# Reading a Nanobody Interface, One Edit at a Time

The target is a DUF6916 family protein from Caldimonas.

Target sequence: MPTSPSLEYFAGAMGSTFTLELQARPAAQAELKCVDQRVAMSEAHECFSLLFVLPSGVELPQALYTLRPADSADAWELLMTPVRPEADGRRCLEAVFHRHKQAPDKQ

Starting nanobody, numbered sequentially along the chain shown: QVQLVESGGGLVQSGDSLRLSCTASGRISSFYSVGWYRQAPGKRRELVADIIAKDMIVYADSVKGRFTISRDNTKDTVYLQMNSLKPEDTAVYYCNAFRIKTLTEYWGKGTQVTVSS

A model of the two together, with the target as the first chain:
């Protein structure tokens, strides 16, 4: 059974808080603010981006993070990159998922 | 070079309390996170408690409600108050600090906590 998250999962999770880990340690909690569909490399792939907002006063570098939702044991490794801050000065990280589309659930 | 020195370990009975201290040779407020890990014989080192960024605190599930981490920046010291100790808490406890800009970890040499039944 695939455990990879979908665009639809993240779209339904907008506004919720995720834990970011760096080098096997918690680094911050971040709010998922945006999920954007992107152009994939082929018809067999999907690509979407996630925008996370960090708490006030927290800055994190570009790095490979582990993303964990609050309500499950799931974990995903993602390269996250600092991008334009929010109007209130809170820093933001962006992650991009780019992978093969999963077959529709048959069973 | 940053040095971290733990103290306060010892042999206690189940149900007792201990308070661990970790003093840094530099400014403890300069680290992105400071906290405590532990390692029992034959087991992997595990996070116990961590103060992350300014005031985010994380505990291992096995210690929630029994252990409390705190920090005194004027003394460059982090504390772990351990209440209602169990034999399963027996381990070497390590102070850890993390610098985000260099992705560098610093470790103390550890202090033994032994909890008898």
């Amino acid at each position: 059974m695939p455990t990879s998250p979908s665009l639809e999962y993240f779209a339904g999770a907008m506004g919720s808080t995720f834990t970011l880990e760096l080098q096997a340690r918690p680094a911050a909690q971040a709010e998922l603010k945006c999920v954007d569909q992107r152009v994939a490399m082929s018809e067999a792939h999907e690509c979407f981006s996630l925008l996370f907002v960090l708490p006030s006063g927290v800055e994190l570098p570009q790095a490979l993070y582990t993303l964990r939702p609050a309500d499950s044991a799931d974990a995903w490794e993602l390269l996250m990159t600092p991008v334009r801050p929010e109007a209130d000065g809170r820093r933001c990280l962006e992650a991009v998922f780019h992978r093969h589309k999963q077959a529709p659930d048959k069973q | 070079q940053v040095q971290l020195v733990e103290s306060g370990g010892g042999l206690v009975q189940s149900g007792d309390s201990l308070r661990l201290s970790c003093t840094a040779s530099g400014r403890i407020s300069s680290f992105y996170s400071v906290g405590w890990y532990r390692q029992a014989p034959g087991k992997r080192r595990e996070l116990v408690a961590d103060i992350i960024a300014k005031d985010m605190i994380v505990y291992a599930d096995s210690v929630k409600g029994r252990f409390t981490i705190s920090r005194d920046n004027t003394k460059d010291t982090v504390y772990l108050q351990m209440n209602s100790l169990k034999p399963e808490d027996t381990a070497v406890y390590y102070c850890n600090a993390f610098r985000i800009k260099t992705l560098t970890e610093y470790w103390g040499k550890g202090t033994q906590v032994t909890v008898s039944s």

The structures and the outcomes below are computed, and no laboratory measurement of binding backs them.

## 1. Ser33Ala

Ser33, in CDR1, hydrogen-bonds to target Arg25. What happens if the edit Ser33Ala removes its hydroxyl and leaves a small, nonpolar side chain?

Result: This candidate is a far poorer predicted binder than the starting design, which stays the current lead. The model no longer places the nanobody on the target with confidence, so there are no new contacts to trust. Alanine cannot make the side-chain hydrogen bond, but one lost bond seems a thin explanation for so large a drop.

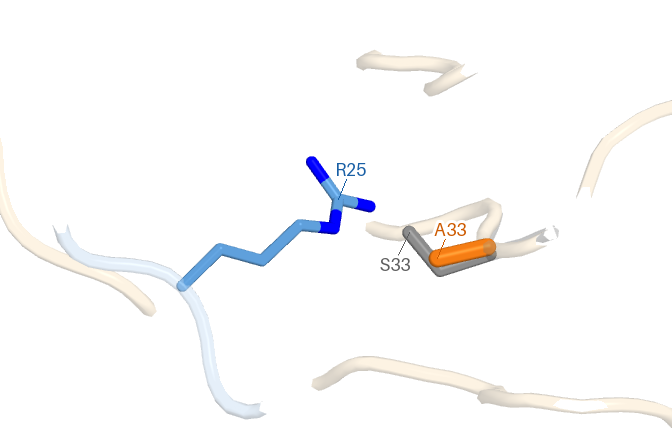
Close-up of Ser33Ala, with the old side chain in gray, the new one in orange and target Arg25 in blue. Here and below, any dashes link polar atoms that lie close in one sampled model; the text goes by what most predictions agree on, which may be fewer bonds.

## 2. Phe98Leu

Phe98, in CDR3, packs against target Leu22 and Arg25. Can leucine, also nonpolar but smaller and without a ring, do the same job?

Result: The modelled interaction gets weaker, and the lead is unchanged. Leu98 makes only slight contact with target Gln23 and Arg25, and the packing on Leu22 is gone. The likely reason is size: leucine offers less surface than the aromatic ring.

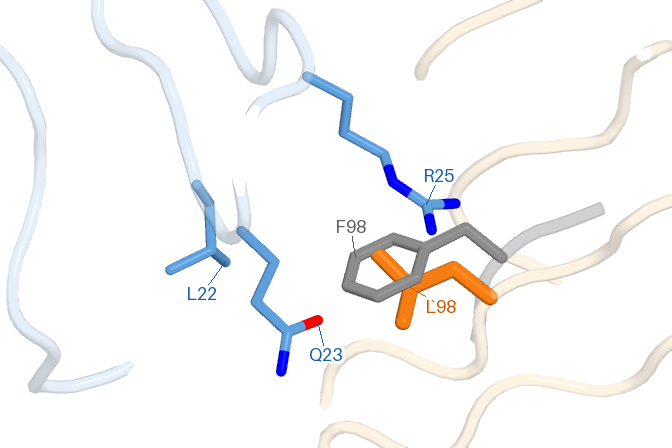
Close-up of Phe98Leu beside target Leu22, Gln23 and Arg25.

## 3. Ile52Val and Glu105Asp

Two edits arrive together. Ile52, in CDR2, packs on target Pro26 and Ala27; Glu105, in CDR3, forms a salt bridge with target Arg25. Each edit keeps the character of its side chain but shortens it. Does the interface tolerate the trim?

Result: The pair is a better predicted binder, so Val52 and Asp105 are both carried forward in the new current lead. Val52 now packs on Ala27 alone, while Asp105 keeps the salt bridge. Elsewhere, binder Met56 gains packing on Pro26, and binder Asn96 loses a hydrogen bond to Arg25. Keeping the negative charge opposite Arg25 probably matters, but the contacts do not show which edit brings the gain.

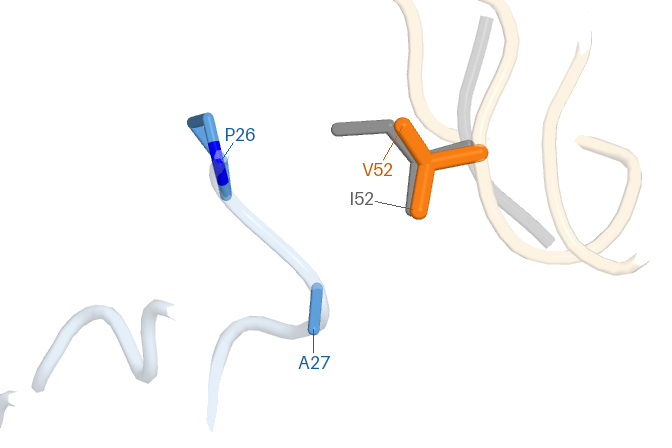
Close-up of Ile52Val beside target Pro26 and Ala27.

## 4. Tyr32Leu

In the current lead, the side chain of Tyr32, in CDR1, hydrogen-bonds to the backbone of target Ala27 and packs on Ala27, Val58 and Leu60. Is a purely nonpolar side chain enough here?

Result: No; Tyr32Leu is a far poorer predicted binder, and the lead stands. The confident placement disappears. Leucine can pack but cannot hydrogen-bond through its side chain, which suggests that tyrosine's mix of ring and polar group is useful at this spot.

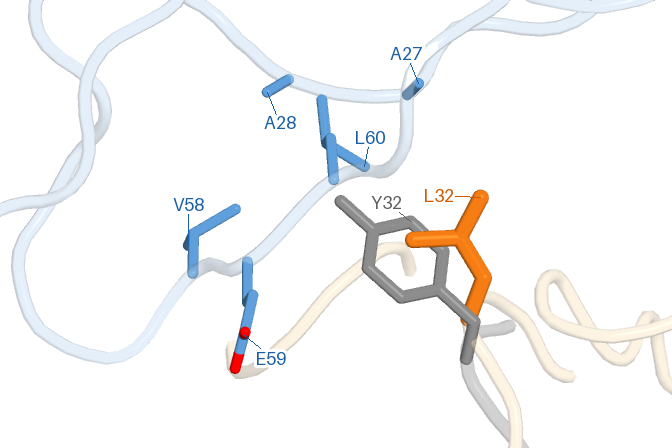
Close-up of Tyr32Leu beside target Ala27, Ala28, Val58, Glu59 and Leu60.

## 5. Asp50Glu and Phe98Lys

Asp50, in CDR2, makes only a slight contact with target Arg25. Phe98 packs on target Leu22, Gln23 and Arg25. What if Asp50 becomes the longer acid glutamate while Phe98 becomes lysine?

Result: The modelled interaction gets much weaker, with no reliable pose left to read, and neither edit is kept. Lysine gives up the aromatic surface and brings a positive charge towards the positive Arg25, a plausible source of trouble. Since the edits came together, the blame cannot be assigned with certainty.

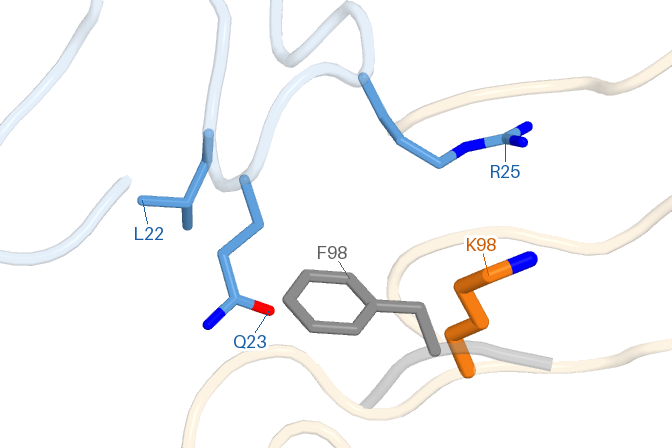
Close-up of Phe98Lys beside target Leu22, Gln23 and Arg25.

## 6. Tyr32Arg and Asp105Glu

Tyr32 still bonds to the backbone of target Ala27 and packs on Ala27, Val58 and Leu60, while Asp105 holds the salt bridge with target Arg25. Could a long, charged arginine replace the tyrosine, with glutamate back at position 105?

Result: This candidate is a far poorer predicted binder, and the current lead is retained. Its placement on the target is too uncertain to yield contacts. Glutamate made the salt bridge in the starting design, so Arg32, which lacks the aromatic ring, is the likelier problem, though the pair does not prove it.

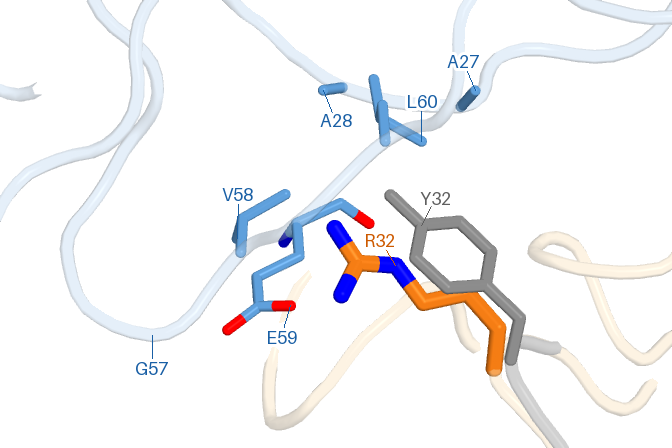
Close-up of Tyr32Arg, laid onto the earlier design's pose, beside target Ala27, Ala28, Gly57, Val58, Glu59 and Leu60.

## 7. Phe98Met and Leu103Phe

Phe98 packs on target Leu22, Gln23 and Arg25, and its CDR3 neighbor at the interface, Leu103, packs on Leu22. Can the ring be moved, with methionine at 98 and phenylalanine at 103?

Result: The swap gives a poorer predicted binder and is dropped. Met98 packs only on Arg25, while Phe103 still reaches Leu22. The framework residue Tyr37 gains a hydrogen bond to Arg25, without rescuing the prediction. A ring at 103 apparently does not make up for the one missing at 98.

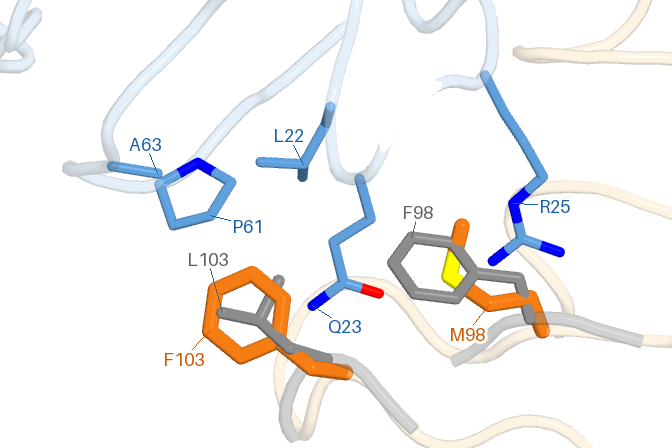
Close-up of Phe98Met and Leu103Phe beside target Leu22, Gln23, Arg25, Pro61 and Ala63.

## 8. Ser33Gly

In the current lead, Ser33 has only a faint contact with target Arg25. Does it matter if glycine takes the side chain away altogether?

Result: Hardly at all: the prediction is about level with the lead, which remains in place with Ser33. Gly33 has no lasting contact with the target. Binder Tyr37 gains a hydrogen bond to Arg25, and binder Lys54 packs on target Gly57. With so little contact to lose, the near-tie is unsurprising.

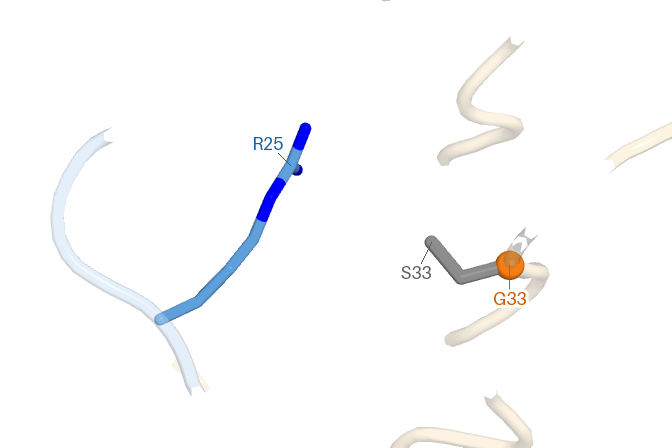
Close-up of Ser33Gly beside target Arg25.

## 9. Ser33Leu and Ile100Val

Here Ser33, barely in contact with target Arg25, becomes the bulkier leucine. Ile100, a CDR3 residue packing on target Leu60 and Pro61, becomes the slightly smaller valine. Does added bulk at one site offset trimming at the other?

Result: The modelled interaction gets weaker, so both edits are left behind. Leu33 does pack on Arg25, and binder Asn96 gains a hydrogen bond to it, but Val100 keeps only Pro61 and binder Met56 loses Ala28. Valine's smaller surface may explain the lost Leu60 contact; the overall decline belongs to the pair.

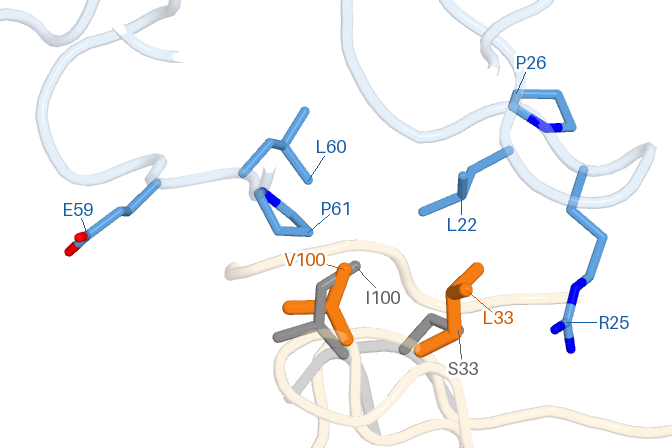
Close-up of Ser33Leu and Ile100Val beside target Leu22, Arg25, Pro26, Glu59, Leu60 and Pro61.

## 10. Phe98Leu, in the new background

The edit from the second trial returns, now with Val52 and Asp105 present. Phe98 packs on target Leu22, Gln23 and Arg25. Does the changed setting make leucine acceptable?

Result: It is again a poorer predicted binder, and Phe98 stays. Leu98 packs on Arg25 but loses Leu22 and Gln23, even as binder Asn96 gains a hydrogen bond to Arg25. As before, the smaller side chain probably covers too little of the target.

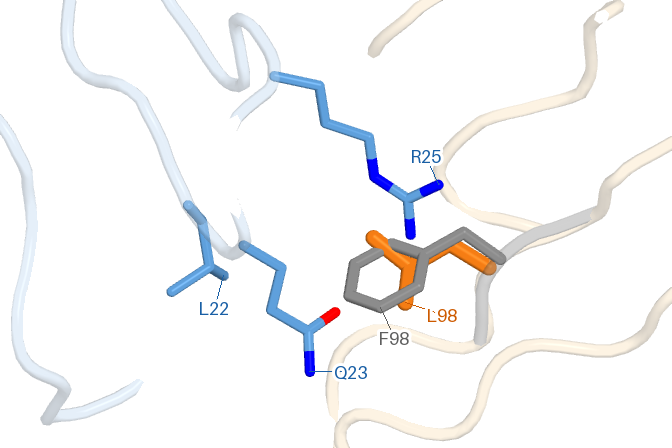
Close-up of Phe98Leu in the later lead, beside target Leu22, Gln23 and Arg25.

## 11. Val52Ile and Met56Arg

Val52 packs on target Ala27. Its CDR2 companion Met56 packs on target Pro26, Ala28 and Gln29. What if isoleucine returns at 52 while arginine replaces the methionine?

Result: The predicted binding becomes far poorer, the pose loses its confidence, and neither edit advances. Isoleucine was already workable in the starting design, so suspicion falls on Arg56, whose charge suits the largely nonpolar Pro26 and Ala28 poorly. That remains an inference from a paired trial.

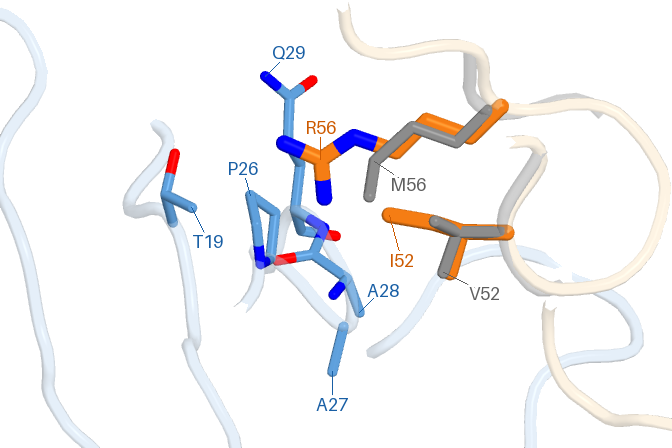
Close-up of Val52Ile and Met56Arg, laid onto the earlier design's pose, beside target Thr19, Pro26, Ala27, Ala28 and Gln29.

## 12. Met56Leu and Asp105Trp

Met56 packs on target Pro26, Ala28 and Gln29, and Asp105 forms the salt bridge with target Arg25. Can leucine serve at 56 while a large aromatic replaces the acid at 105?

Result: This is a far poorer predicted binder, and the lead is untouched. Leu56 keeps Ala28 and Gln29 but loses Pro26. Trp105 hydrogen-bonds to Gln23 and packs on Gln23 and Arg25. Several binder residues gain contacts: Ser33 on Arg25, Leu47 on Pro26, and Asp50 in a salt bridge with Arg25. Losing the acid at 105 may hurt, but the contact list alone does not explain so large a fall.

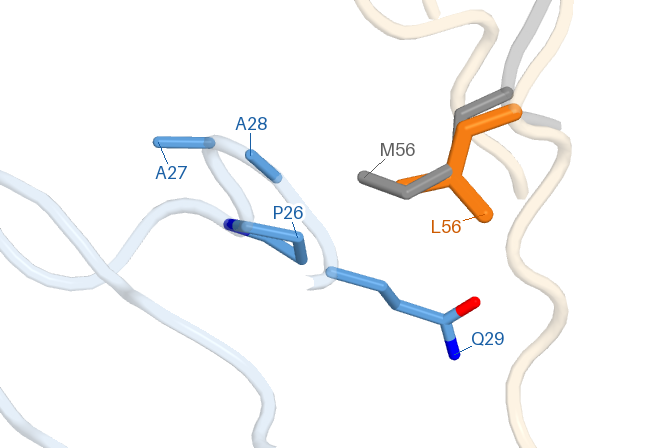
Close-up of Met56Leu beside target Pro26, Ala27, Ala28 and Gln29.

## 13. Met56Trp

Met56 again packs on target Pro26, Ala28 and Gln29. This time it is edited alone, to tryptophan, the largest aromatic side chain. Does it fit?

Result: The modelled interaction gets stronger, and Trp56 joins Val52 and Asp105 in the new current lead. It packs on Pro26, Ala27, Ala28 and Gln29, while binder Leu47 and Val52 both gain packing on Pro26. The broad, mostly nonpolar ring system likely covers more of this surface than methionine did.

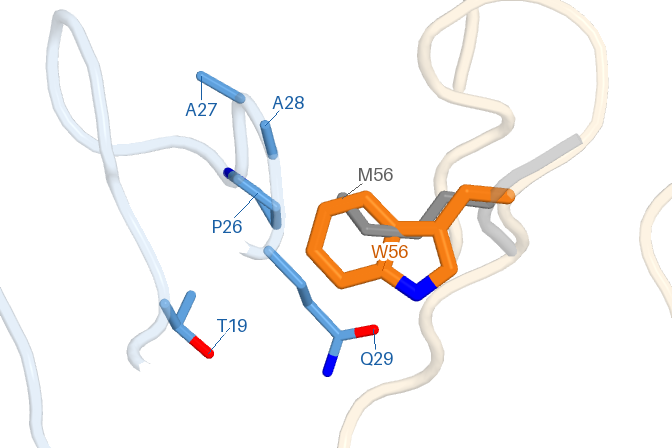
Close-up of Met56Trp beside target Thr19, Pro26, Ala27, Ala28 and Gln29.

## 14. Tyr32His and Ile100Val

Tyr32 bonds to the backbone of target Ala27 and packs on Ala27 and Leu60; Ile100 packs on Leu60 and Pro61. Can histidine, a smaller polar ring, stand in for tyrosine while valine trims position 100?

Result: The candidate is roughly equal to the lead in predicted binding, and neither edit is adopted. His32 keeps both the hydrogen bond and the packing on Ala27, and Val100 keeps Pro61, but neither touches Leu60. Histidine's ring and polarity probably preserve the essentials of tyrosine's role.

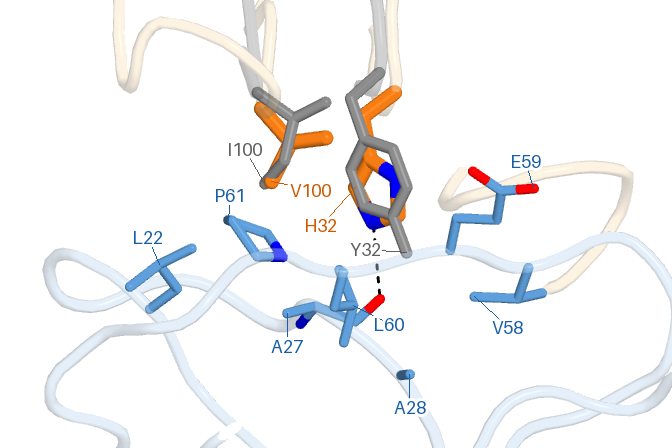
Close-up of Tyr32His and Ile100Val beside target Leu22, Ala27, Ala28, Val58, Glu59, Leu60 and Pro61.

## 15. Phe31Leu

Phe31 sits in CDR1 next to Tyr32 but has no lasting contact with the target. Does its ring matter anyway?

Result: Predicted binding is essentially unchanged, and Phe31 remains in the lead. Leu31 does not make steady contact either, which fits a position outside the direct interface.

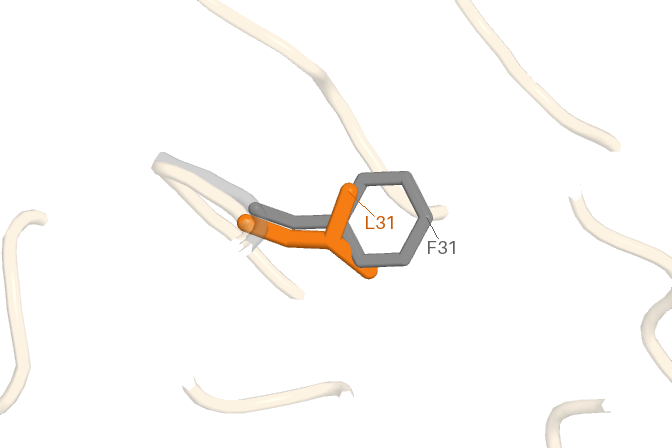
Close-up of Phe31Leu, with no target residue close enough to be drawn.

## 16. Phe98His

Phe98 packs on target Leu22, Gln23 and Arg25. Histidine keeps a ring but makes it smaller and more polar. Is that a fair exchange?

Result: It is a poorer predicted binder, so the lead keeps Phe98. His98 hydrogen-bonds to Arg25 and packs on it, but loses Leu22 and Gln23. Binder Trp56 gains Thr19, Asn96 gains a hydrogen bond to Arg25, and Ile100 trades Pro61 for Leu22. A polar ring is probably a weaker partner for nonpolar Leu22.

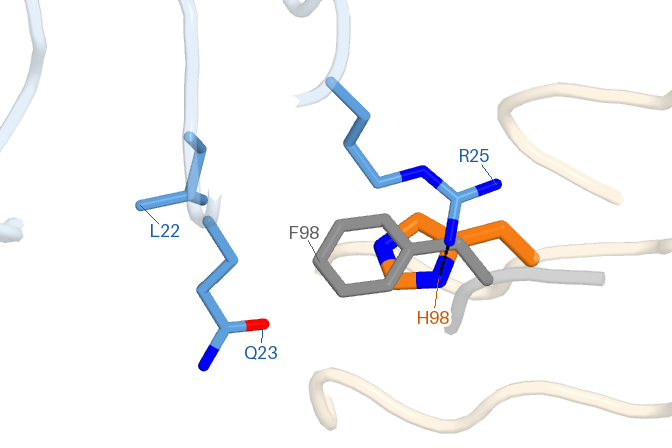
Close-up of Phe98His beside target Leu22, Gln23 and Arg25.

## 17. Tyr32Asn and Ile100Tyr

Tyr32 bonds to the backbone of target Ala27 and packs on Ala27 and Leu60, while Ile100 packs on Leu60 and Pro61. Can the tyrosine in effect move to position 100, leaving asparagine at 32?

Result: The modelled interaction gets far weaker, and both edits are rejected. Asn32 has no steady contact. Tyr100 does hydrogen-bond to the backbone of Ala27 and packs on Leu60 and Pro61, and binder Trp56 gains Thr19, but Phe98 loses Leu22. Asparagine is small and has no ring, so it probably cannot fill the space tyrosine leaves.

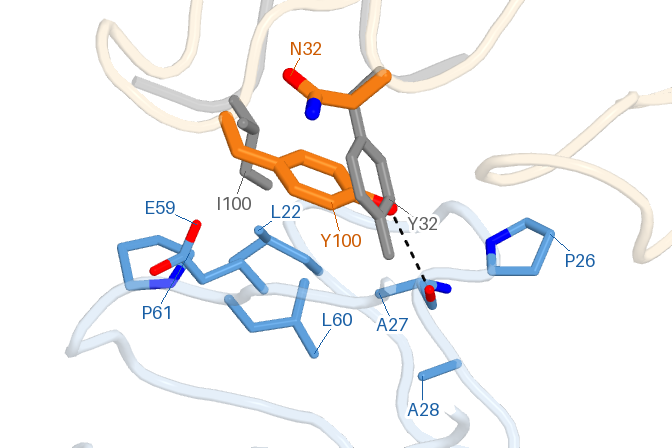
Close-up of Tyr32Asn and Ile100Tyr beside target Leu22, Pro26, Ala27, Ala28, Glu59, Leu60 and Pro61.

## The overall best

The last lead is the best design overall. It carries Ile52Val, Met56Trp and Glu105Asp, and is a far better predicted binder than the start, with moderate confidence in its modelled interface.

Final sequence: QVQLVESGGGLVQSGDSLRLSCTASGRISSFYSVGWYRQAPGKRRELVADIVAKDWIVYADSVKGRFTISRDNTKDTVYLQMNSLKPEDTAVYYCNAFRIKTLTDYWGKGTQVTVSS

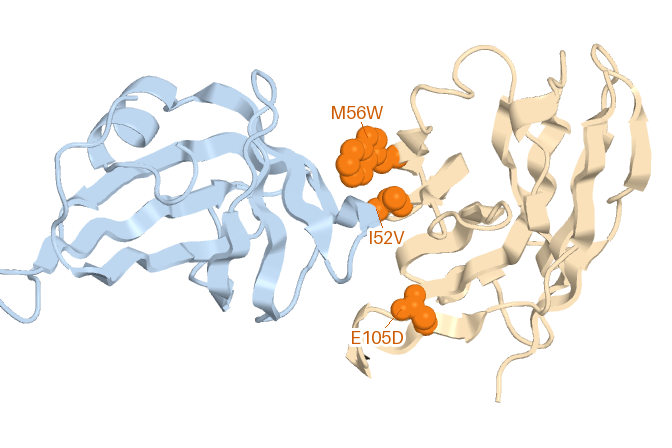
The whole final complex, with the target in pale blue, the binder in pale orange and the side chains that differ from the start as orange spheres.

## What this target wants from a binder

The predictions favor a large aromatic side chain at binder position 56, lying over target Pro26, Ala27, Ala28 and Gln29. Tryptophan earned its place there in a trial of its own. Val52, Val58 and Leu47 add nonpolar packing around Pro26.

Position 98 favors phenylalanine, against Leu22, Gln23 and Arg25. Leucine does worse in both backgrounds, histidine does worse too, and the pairs containing methionine or lysine also fall behind.

Position 32 favors a ring that can also hydrogen-bond to the backbone of Ala27. Tyrosine does this, and histidine appears workable, though it was tried only alongside Ile100Val. Leucine fails clearly on its own.

Position 105 favors an acid to pair with Arg25; aspartate and glutamate both form the salt bridge. Ile100 suits Leu60 and Pro61, with valine a possible but unproven substitute. Leu103 packs on Leu22, and its own backbone hydrogen-bonds to Gln23.

Position 33 is less settled: alanine hurts badly in the starting design, yet glycine is nearly neutral later, so leaving serine alone is the cautious choice. Position 31 appears to tolerate leucine.

What to avoid is added positive charge at positions 32, 56 and 98. Every such candidate is predicted to be far poorer, although each carried a second edit, so that lesson is strong advice rather than proof.